Target, an Hpt domain-containing protein from Halomonas alkaliantarctica: MNTPTLSAFTMTELLDTSTLAAMRETLGEEMCRELIERFLERLNARHRRMSQSLARKDRCDLAEAAHAMKGAASTMGCIGLAGIATVLERQAHSASLETLYSHIEELTLLSEQTQRMLVQQGYICSLHA

Starting design, an 84-residue minibinder: SSRAMLRFIFKKIRIFIKAIKKSRKDEIEEEAEEFKEEVREQFKKENDDDDDDDDDEFEFMEEAIYIIVKRARKKNEEKEKKKK

Predicted structure:
């Protein structure tokens, strides 16, 4: 990461801006914001579930949580998160625990960057895990 | 494509928002369930793919409908207070 916020990840690497704009235009800003906020609440819960599953060495539960996150993130236009969730799902049963922990660290970083970008772009006011 | 499906879902949600505004309190739950089933049927009809990712668009719609129903119930409660 060359800078703390944007130089390593552009907006188009984190967000599908076409999808988010279509949602806001079609459903209005208030509905769009509430849907994104609910998505982020579930994202945080799935993130915790994945960390807990890995700590228990429960690869099946890890894969299930990653699959759910991949789908939700893709739908909400959070393409960076969908990408790391895809890796976690694909590798849950085969990768070393060390590798899976590394992917969880990447997930944490992408989650923080995505939430900051959603705030910066005006889709949400503020979120905290 | 998943973008096309999602935009289809957005439009259906907009239609449901307009329909539920006129609904009575005792009709809201049934109308929400009927709408979800209608969209599921249309989704299958327009998309022959049996892809697990399609369930995610439906989950998104269910969350949107939850929000819409909650708002409609709040507005109906406000209307009932004014009538009293």
């Amino acid at each position: 990461m060359n800078t703390p916020t944007l130089s390593a990840f552009t907006m188009t690497e984190l967000l599908d801006t076409s999808t988010l704009a279509a949602m806001r235009e079609t459903l209005g800003e208030e509905m769009c914001r509430e849907l994104i906020e609910r998505f982020l609440e579930r994202l945080n819960a799935r993130h915790r579930r994945m960390s807990q599953s890995l700590a228990r060495k429960d690869r099946c539960d890890l894969a299930e949580a990653a699959h759910a996150m991949k789908g939700a993130a893709s739908t909400m236009g959070c393409i960076g998160l969908a990408g790391i969730a895809t890796v976690l799902e694909r590798q849950a049963h085969s990768a070393s625990l060390e590798t899976l922990y590394s992917h969880i660290e990447e997930l944490t970083l992408l989650s923080e960057q995505t939430q900051r970008m959603l705030v910066q772009q005006g889709y949400i006011c503020s979120l905290h895990a | 494509s998943s973008r096309a499906m999602l935009r289809f879902i957005f439009k259906k949600i907009r239609i449901f928002i307009k329909a539920i505004k006129k609904s009575r309190k005792d009709e809201i739950e049934e109308e929400a369930e009927e709408f979800k089933e209608e969209v599921r049927e249309q989704f299958k009809k327009e998309n022959d793919d049996d892809d697990d990712d399609d369930d995610d668009e439906f989950e998104f719609m269910e969350e949107a409908i939850y929000i819409i129903v909650k708002r409609a119930r709040k507005k109906n409660e406000e209307k009932e207070k004014k009538k009293k």

The site is almost entirely helical. Target Met23, Leu27, Met31, Leu35, Thr75 and Met76 form a largely nonpolar patch, accompanied by basic Arg38, Arg42 and Arg46 and acidic Asp16, Glu30 and Glu34. The binder meets it with helix 1, which presents Leu6 and Phe10, and helix 3, which presents Phe60, Ile67 and several charged side chains. All structures and effects on binding here are computed, not measured. Each variant is built on the reference, the best design so far, which is initially the starting design.

If the binder is edited by Leu6Met/Lys11Met/Phe60Tyr/Glu63Pro, it is predicted to bind far less strongly. The variant has no reliable placement on the target. In the reference, binder Phe60 sits in the nonpolar patch and Glu63 pairs with target Arg38 and Arg42. Proline removes that charge and may distort helix 3, while tyrosine brings a hydroxyl into greasy surroundings, but the four effects cannot be separated.

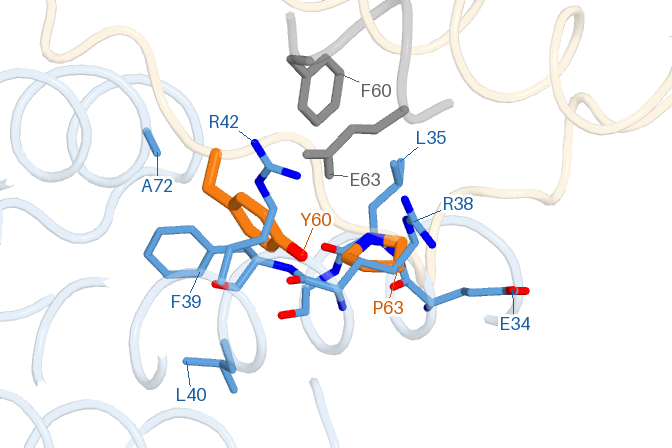
Phe60Tyr/Glu63Pro laid onto the reference pose near target Leu35, Arg38 and Arg42, with old side chains gray, new ones orange and target residues blue. Here and below, any dashes link polar atoms that lie close in one sampled model; the text counts only contacts that most of the models share.

Once Glu63Asp is made, the binder is expected to grip the target more tightly than the reference does. The shorter acid keeps both salt bridges, to target Arg38 and Arg42, and now rests against Arg38 instead of Arg42, while binder Glu59 gains packing against Arg42. The two acids may fit the arginines more snugly this way. This variant becomes the reference.

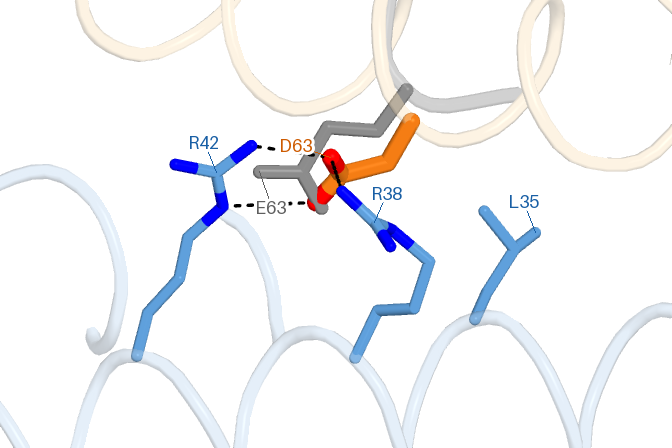
Glu63Asp with target Leu35, Arg38 and Arg42.

The Leu6Val variant's predicted affinity seems about the same as that of the reference. Leucine in helix 1 lies against target Thr75, whereas the smaller valine only grazes Thr19 and Thr75. Elsewhere on that helix, Arg7 and Phe10 lose contacts while Ile13, Arg14 and Ile17 gain them with target Thr26, perhaps an even trade. Leu6 stays.

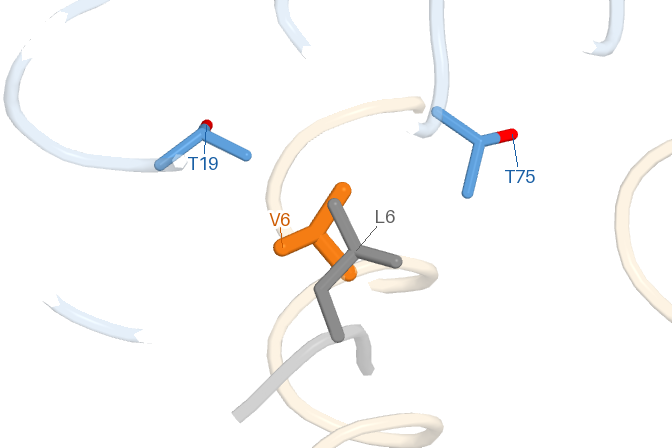
Leu6Val with target Thr19 and Thr75.

With Lys74Arg, the modelled binder performs much like the reference. Neither side chain at this helix 3 position makes a lasting contact with the target, and the charge is conserved, which probably explains the indifference. The substitution is not kept.

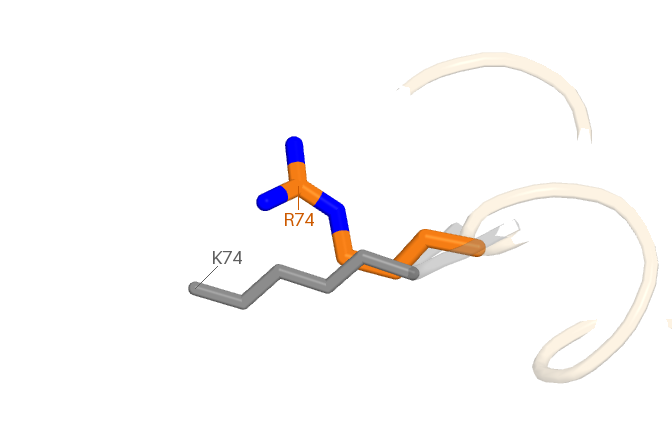
Lys74Arg, with no target residue near enough to draw.

If the binder carries Arg7Thr/Phe10Ser/Asp52Gln/Arg71Ile, its computed binding is much weaker. Thr7 loses the arginine's hydrogen bonds to target Ser18, and Ile71 loses the salt bridges to target Glu30 and Glu34. Ser10 touches target Thr26 and Leu27 but no longer covers Ala22 and Met23 as the ring did. Binder loop position 52 remains marginal. The combined loss of polar pairing and nonpolar cover is the likely cause.

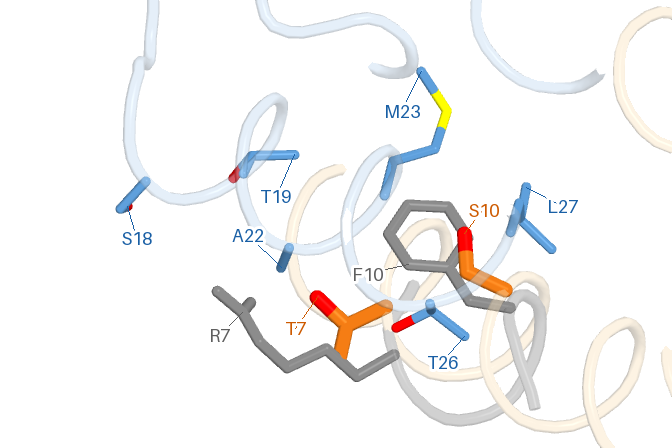
Phe10Ser/Arg7Thr with target Ser18, Ala22, Met23 and Thr26.

Once Leu6Arg/Asp63Glu/Tyr66Lys/Ile67Gln is made, the predicted grip is far looser than the reference's. No dependable pose emerges, so only the old contacts offer clues. Binder Ile67 lies among target Met31, Glu34, Leu35 and Arg38, where glutamine would supply less nonpolar surface. Lys66 would put a positive charge where tyrosine leans on target Arg38. The set also undoes the favorable shortening at binder position 63.

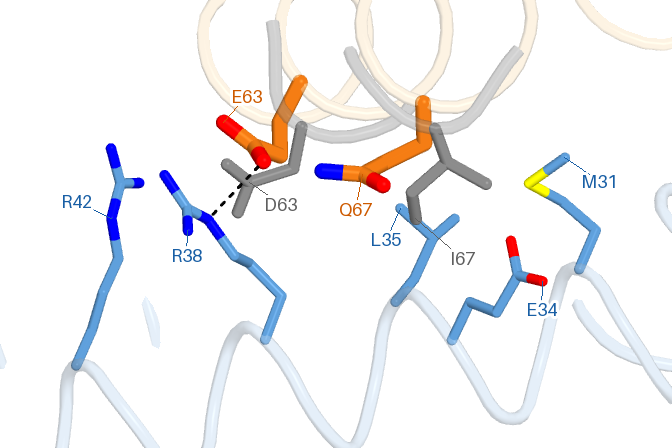
Ile67Gln/Asp63Glu with target Met31, Glu34, Leu35, Arg38 and Arg42.

The Glu59Trp variant's modelled affinity appears lower than that of the reference. In the reference, this helix 3 glutamate forms salt bridges with target Arg42 and Arg46. Tryptophan instead spreads across target Phe39, Arg42, Ala72, Thr75 and Met76. The broader contact apparently does not repay the lost charge pairing, and Glu59 stays.

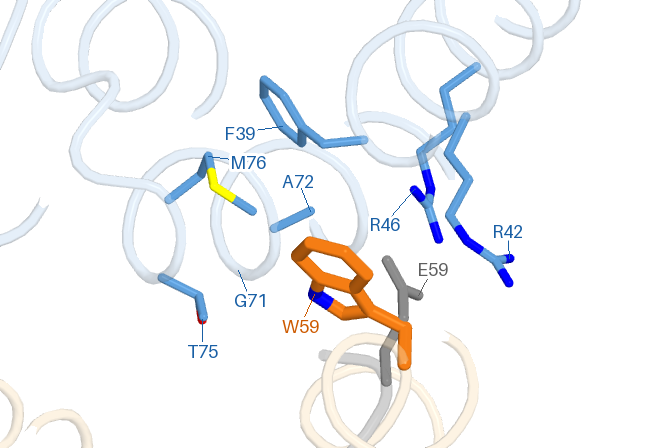
Glu59Trp with target Phe39, Arg42, Arg46, Ala72, Thr75 and Met76.

With Asp56Ser/Phe60Leu/Asp63Trp/Ile68Val, the binder is predicted to underperform the reference by a wide margin. Ser56 adds hydrogen bonds to target Gly71 and Thr75, but Leu60 loses target Met23 and Met76, and Val68 scarcely reaches target Met31. Trp63 lies against target Leu35 and Arg38 without the aspartate's salt bridges, and the bridge from binder Glu59 to target Arg46 also goes. Poorer pairing with the arginines is a plausible cause, although no substitution is isolated.

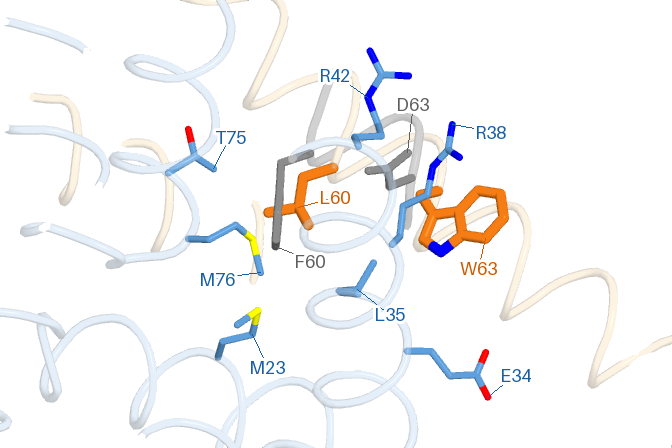
Phe60Leu/Asp63Trp with target Met23, Leu35, Arg38, Arg42, Thr75 and Met76.

If the binder is edited by Asp56Thr/Glu59Gly/Asp63Asn/Arg71Met, it is expected to bind much less strongly. Its position on the target becomes uncertain. The set removes the helix 3 charges that pair with target Arg38, Arg42, Arg46, Glu30 and Glu34, and glycine may also loosen the helix. This suggests that the salt bridges collectively help hold the binder in register.

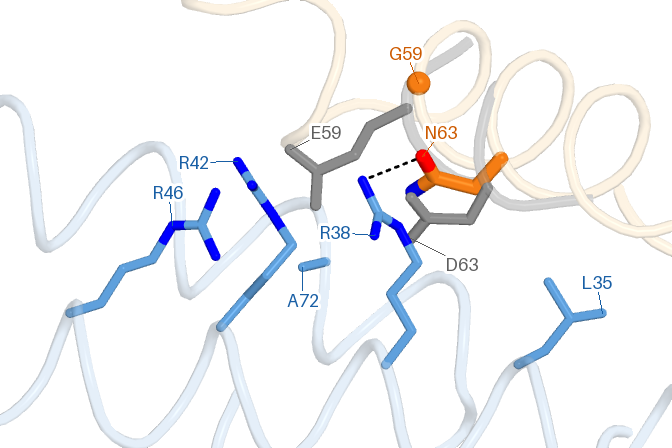
Asp63Asn/Glu59Gly with target Arg38, Arg42 and Arg46.

Once Arg3His/Lys11Thr/Glu59Ala/Asp63Glu is made, the modelled binder holds the target more loosely than the reference does. His3 makes a hydrogen bond to target Asp16 in place of a salt bridge, and binder position 11 stays peripheral. Ala59 gives up target Arg42 and Arg46, while Glu63 still pairs with target Arg38 and Arg42. The decline agrees with the single substitutions at binder positions 59 and 63, though each share is unknown.

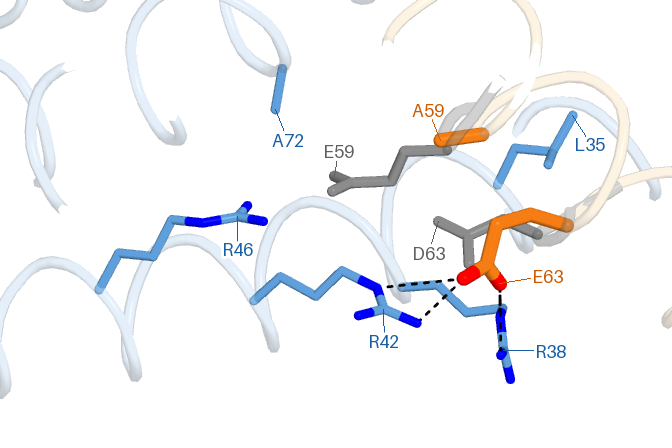
Asp63Glu/Glu59Ala with target Arg38, Arg42 and Arg46.

The Ile13Met variant's computed affinity looks about equal to that of the reference. Isoleucine in helix 1 touches target Leu27, and the longer methionine reaches Thr26 too. Binder Ile17, Ala64 and Ile68 gain contacts while Arg7 and Asp56 lose some, so the interface seems to shift without net benefit. The reference is unchanged.

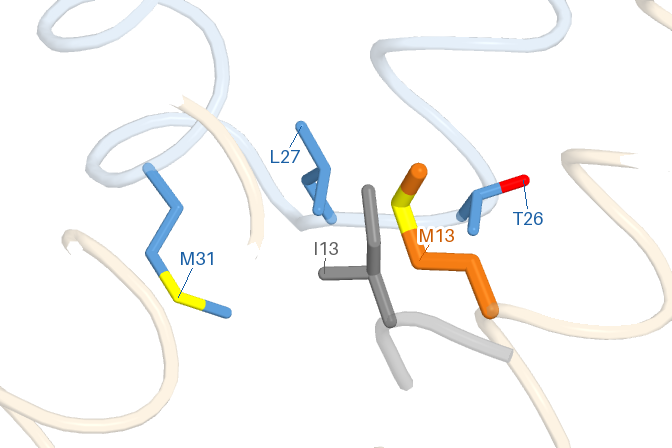
Ile13Met with target Thr26, Leu27 and Met31.

With Ile67Leu, the binder falls short of the reference in predicted binding. Leucine keeps target Met31, Glu34 and Leu35 but loses Arg38. Other contacts rearrange, with binder Arg7 letting go of target Ser18 and Ala22. Since the two side chains are nonpolar isomers, shape probably matters here, and isoleucine's branch near the backbone seems the better fit.

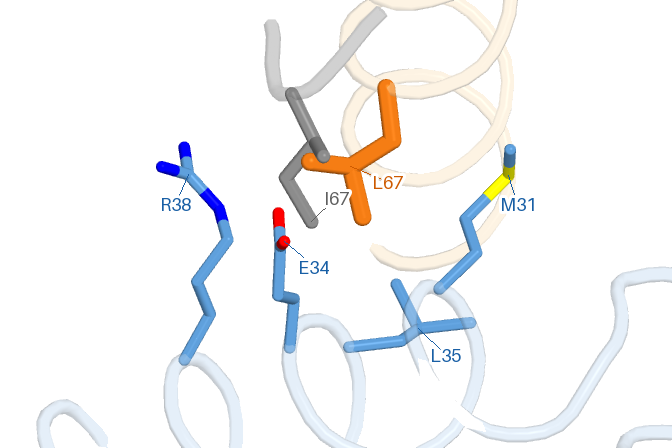
Ile67Leu with target Met31, Glu34, Leu35 and Arg38.

If the binder carries Ala64Tyr, it is predicted to bind far more weakly. The alanine in helix 3 just brushes target Met31 and Leu35, whereas tyrosine presses against Leu27, Leu35 and Thr75. Helix 1 contacts change too: binder Ile13 moves from target Leu27 to Thr26, and binder Arg7 loses target Ser18 and Ala22. The ring may crowd the middle of the interface and disturb how both helices sit.

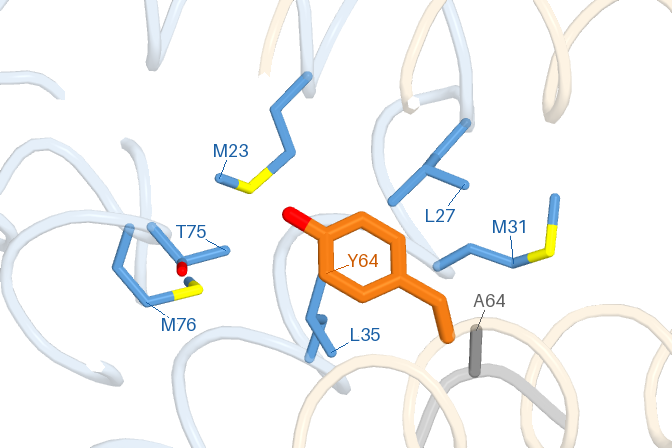
Ala64Tyr with target Leu27, Met31, Leu35 and Thr75.

Once Phe10Val/Glu59Asp/Asp63Thr/Tyr66His is made, the expected grip is much looser than the reference's. No bound arrangement is predicted with confidence. Valine is probably too small to replace the ring over target Ala22, Met23 and Thr26. The other three substitutions all face the target's arginines, shortening one acid, removing another and shrinking an aromatic side chain. Any of them could contribute.

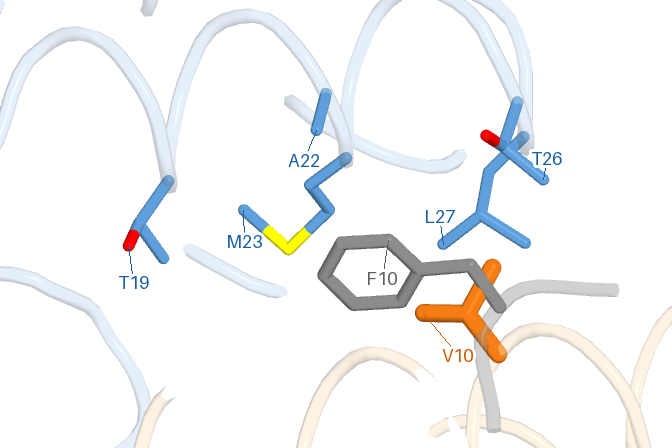
Phe10Val with target Ala22, Met23 and Thr26.

The Asp56Glu variant's predicted affinity is seemingly level with that of the reference. Early in helix 3, aspartate lies against target Gly71, and glutamate extends this contact to Ala68 and Ala72. Neither acid forms a salt bridge there, which may be why the extra reach matters little. Asp56 stays.

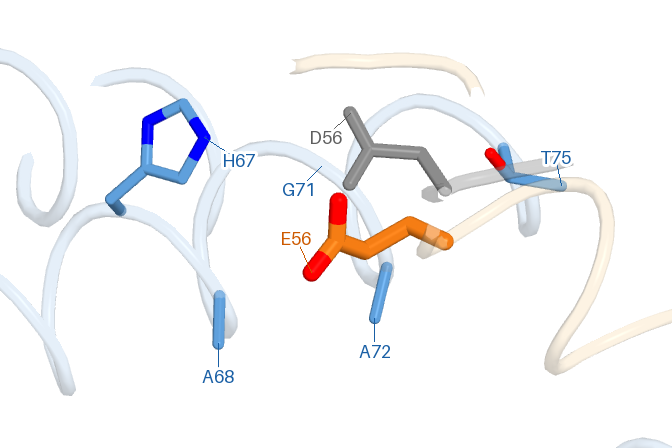
Asp56Glu with target Ala68, Gly71 and Ala72.

With Ile67Phe, the modelled binder falls far below the reference. Isoleucine nestles among target Met31, Glu34, Leu35 and Arg38, but the phenylalanine variant cannot be placed reliably. The rigid ring is presumably too bulky. Together with the leucine result, this suggests that being hydrophobic is not enough at binder position 67.

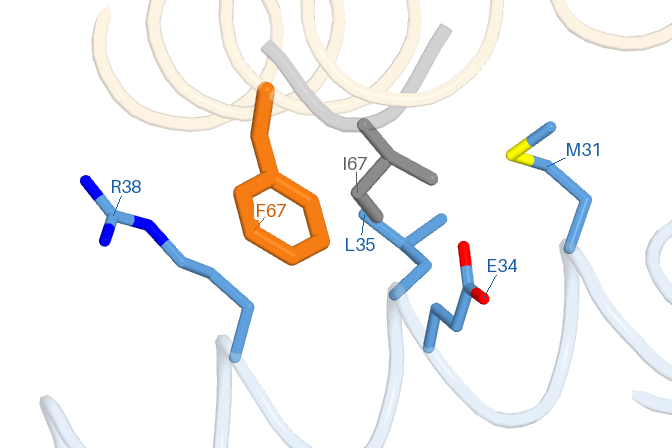
Ile67Phe with target Met31, Glu34, Leu35 and Arg38.

If the binder is edited by Ser2Met/Ile13Met/Asp52Glu/Phe60Leu, it is predicted to bind far more strongly. Met2 reaches target Thr75, where serine had no stable contact, and Met13 touches target Thr26 instead of Leu27. Glu52 loses the aspartate's faint contact with target His67. Leu60 keeps target Leu35, Thr75 and Met76 but releases Met23. Nearby, binder Ala64 settles against target Leu35, and binder Asp56 moves from target Gly71 to His67 and Ala68.

A smaller side chain at position 60 may let helix 3 seat better while Met2 adds nonpolar cover. No single substitution can take the credit, however: Ile13Met alone is neutral, and Phe60Leu also occurs in a much poorer variant that lacks Asp63. All four are carried forward.

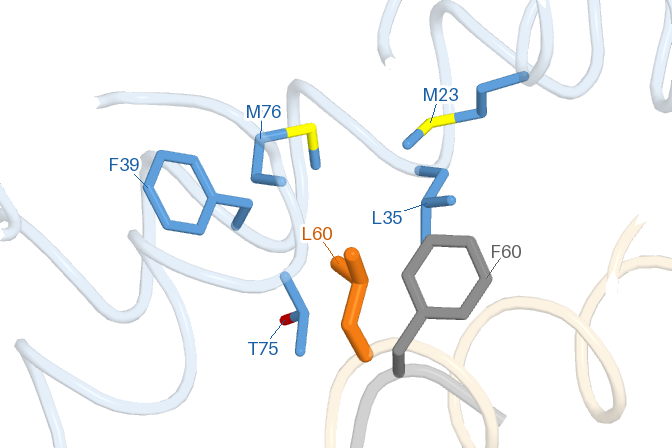
Phe60Leu with target Met23, Leu35, Phe39, Thr75 and Met76.

The best design overall is Ser2Met/Ile13Met/Asp52Glu/Phe60Leu/Glu63Asp, with a confidently modelled interface and predicted binding far better than that of the starting design.

Final sequence: SMRAMLRFIFKKMRIFIKAIKKSRKDEIEEEAEEFKEEVREQFKKENDDDDEDDDDEFELMEDAIYIIVKRARKKNEEKEKKKK

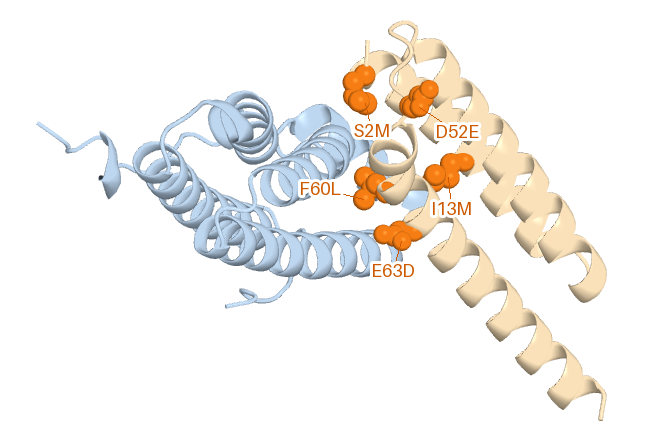
The whole final complex, with the target pale blue, the binder pale orange and side chains that differ from the start as orange spheres.

Against this target, the predictions favor a closely fitted nonpolar center flanked by complementary charges. On binder helix 3, that means isoleucine at 67 against target Met31 and Leu35, a small residue such as alanine at 64, and a hydrophobic side chain at 60, leucine in the best combination. They favor acids facing the target's arginines: glutamate at 59 for Arg42 and Arg46, and aspartate over glutamate at 63 for Arg38 and Arg42.

The best design also keeps binder Lys70 and Arg71 opposite the target's Glu30 and Glu34 patch, Arg3 opposite target Asp16, and Phe10 over target Ala22, Met23 and Thr26, and it adds Met2 beside target Thr75, although none of these is tested alone. Conservative substitutions at binder positions 6, 13, 56 and 74 make little predicted difference on their own. The predictions disfavor a bulky ring at 64 or 67, altered branching at 67, and giving up the salt bridges to the arginines, even in exchange for broader nonpolar contact.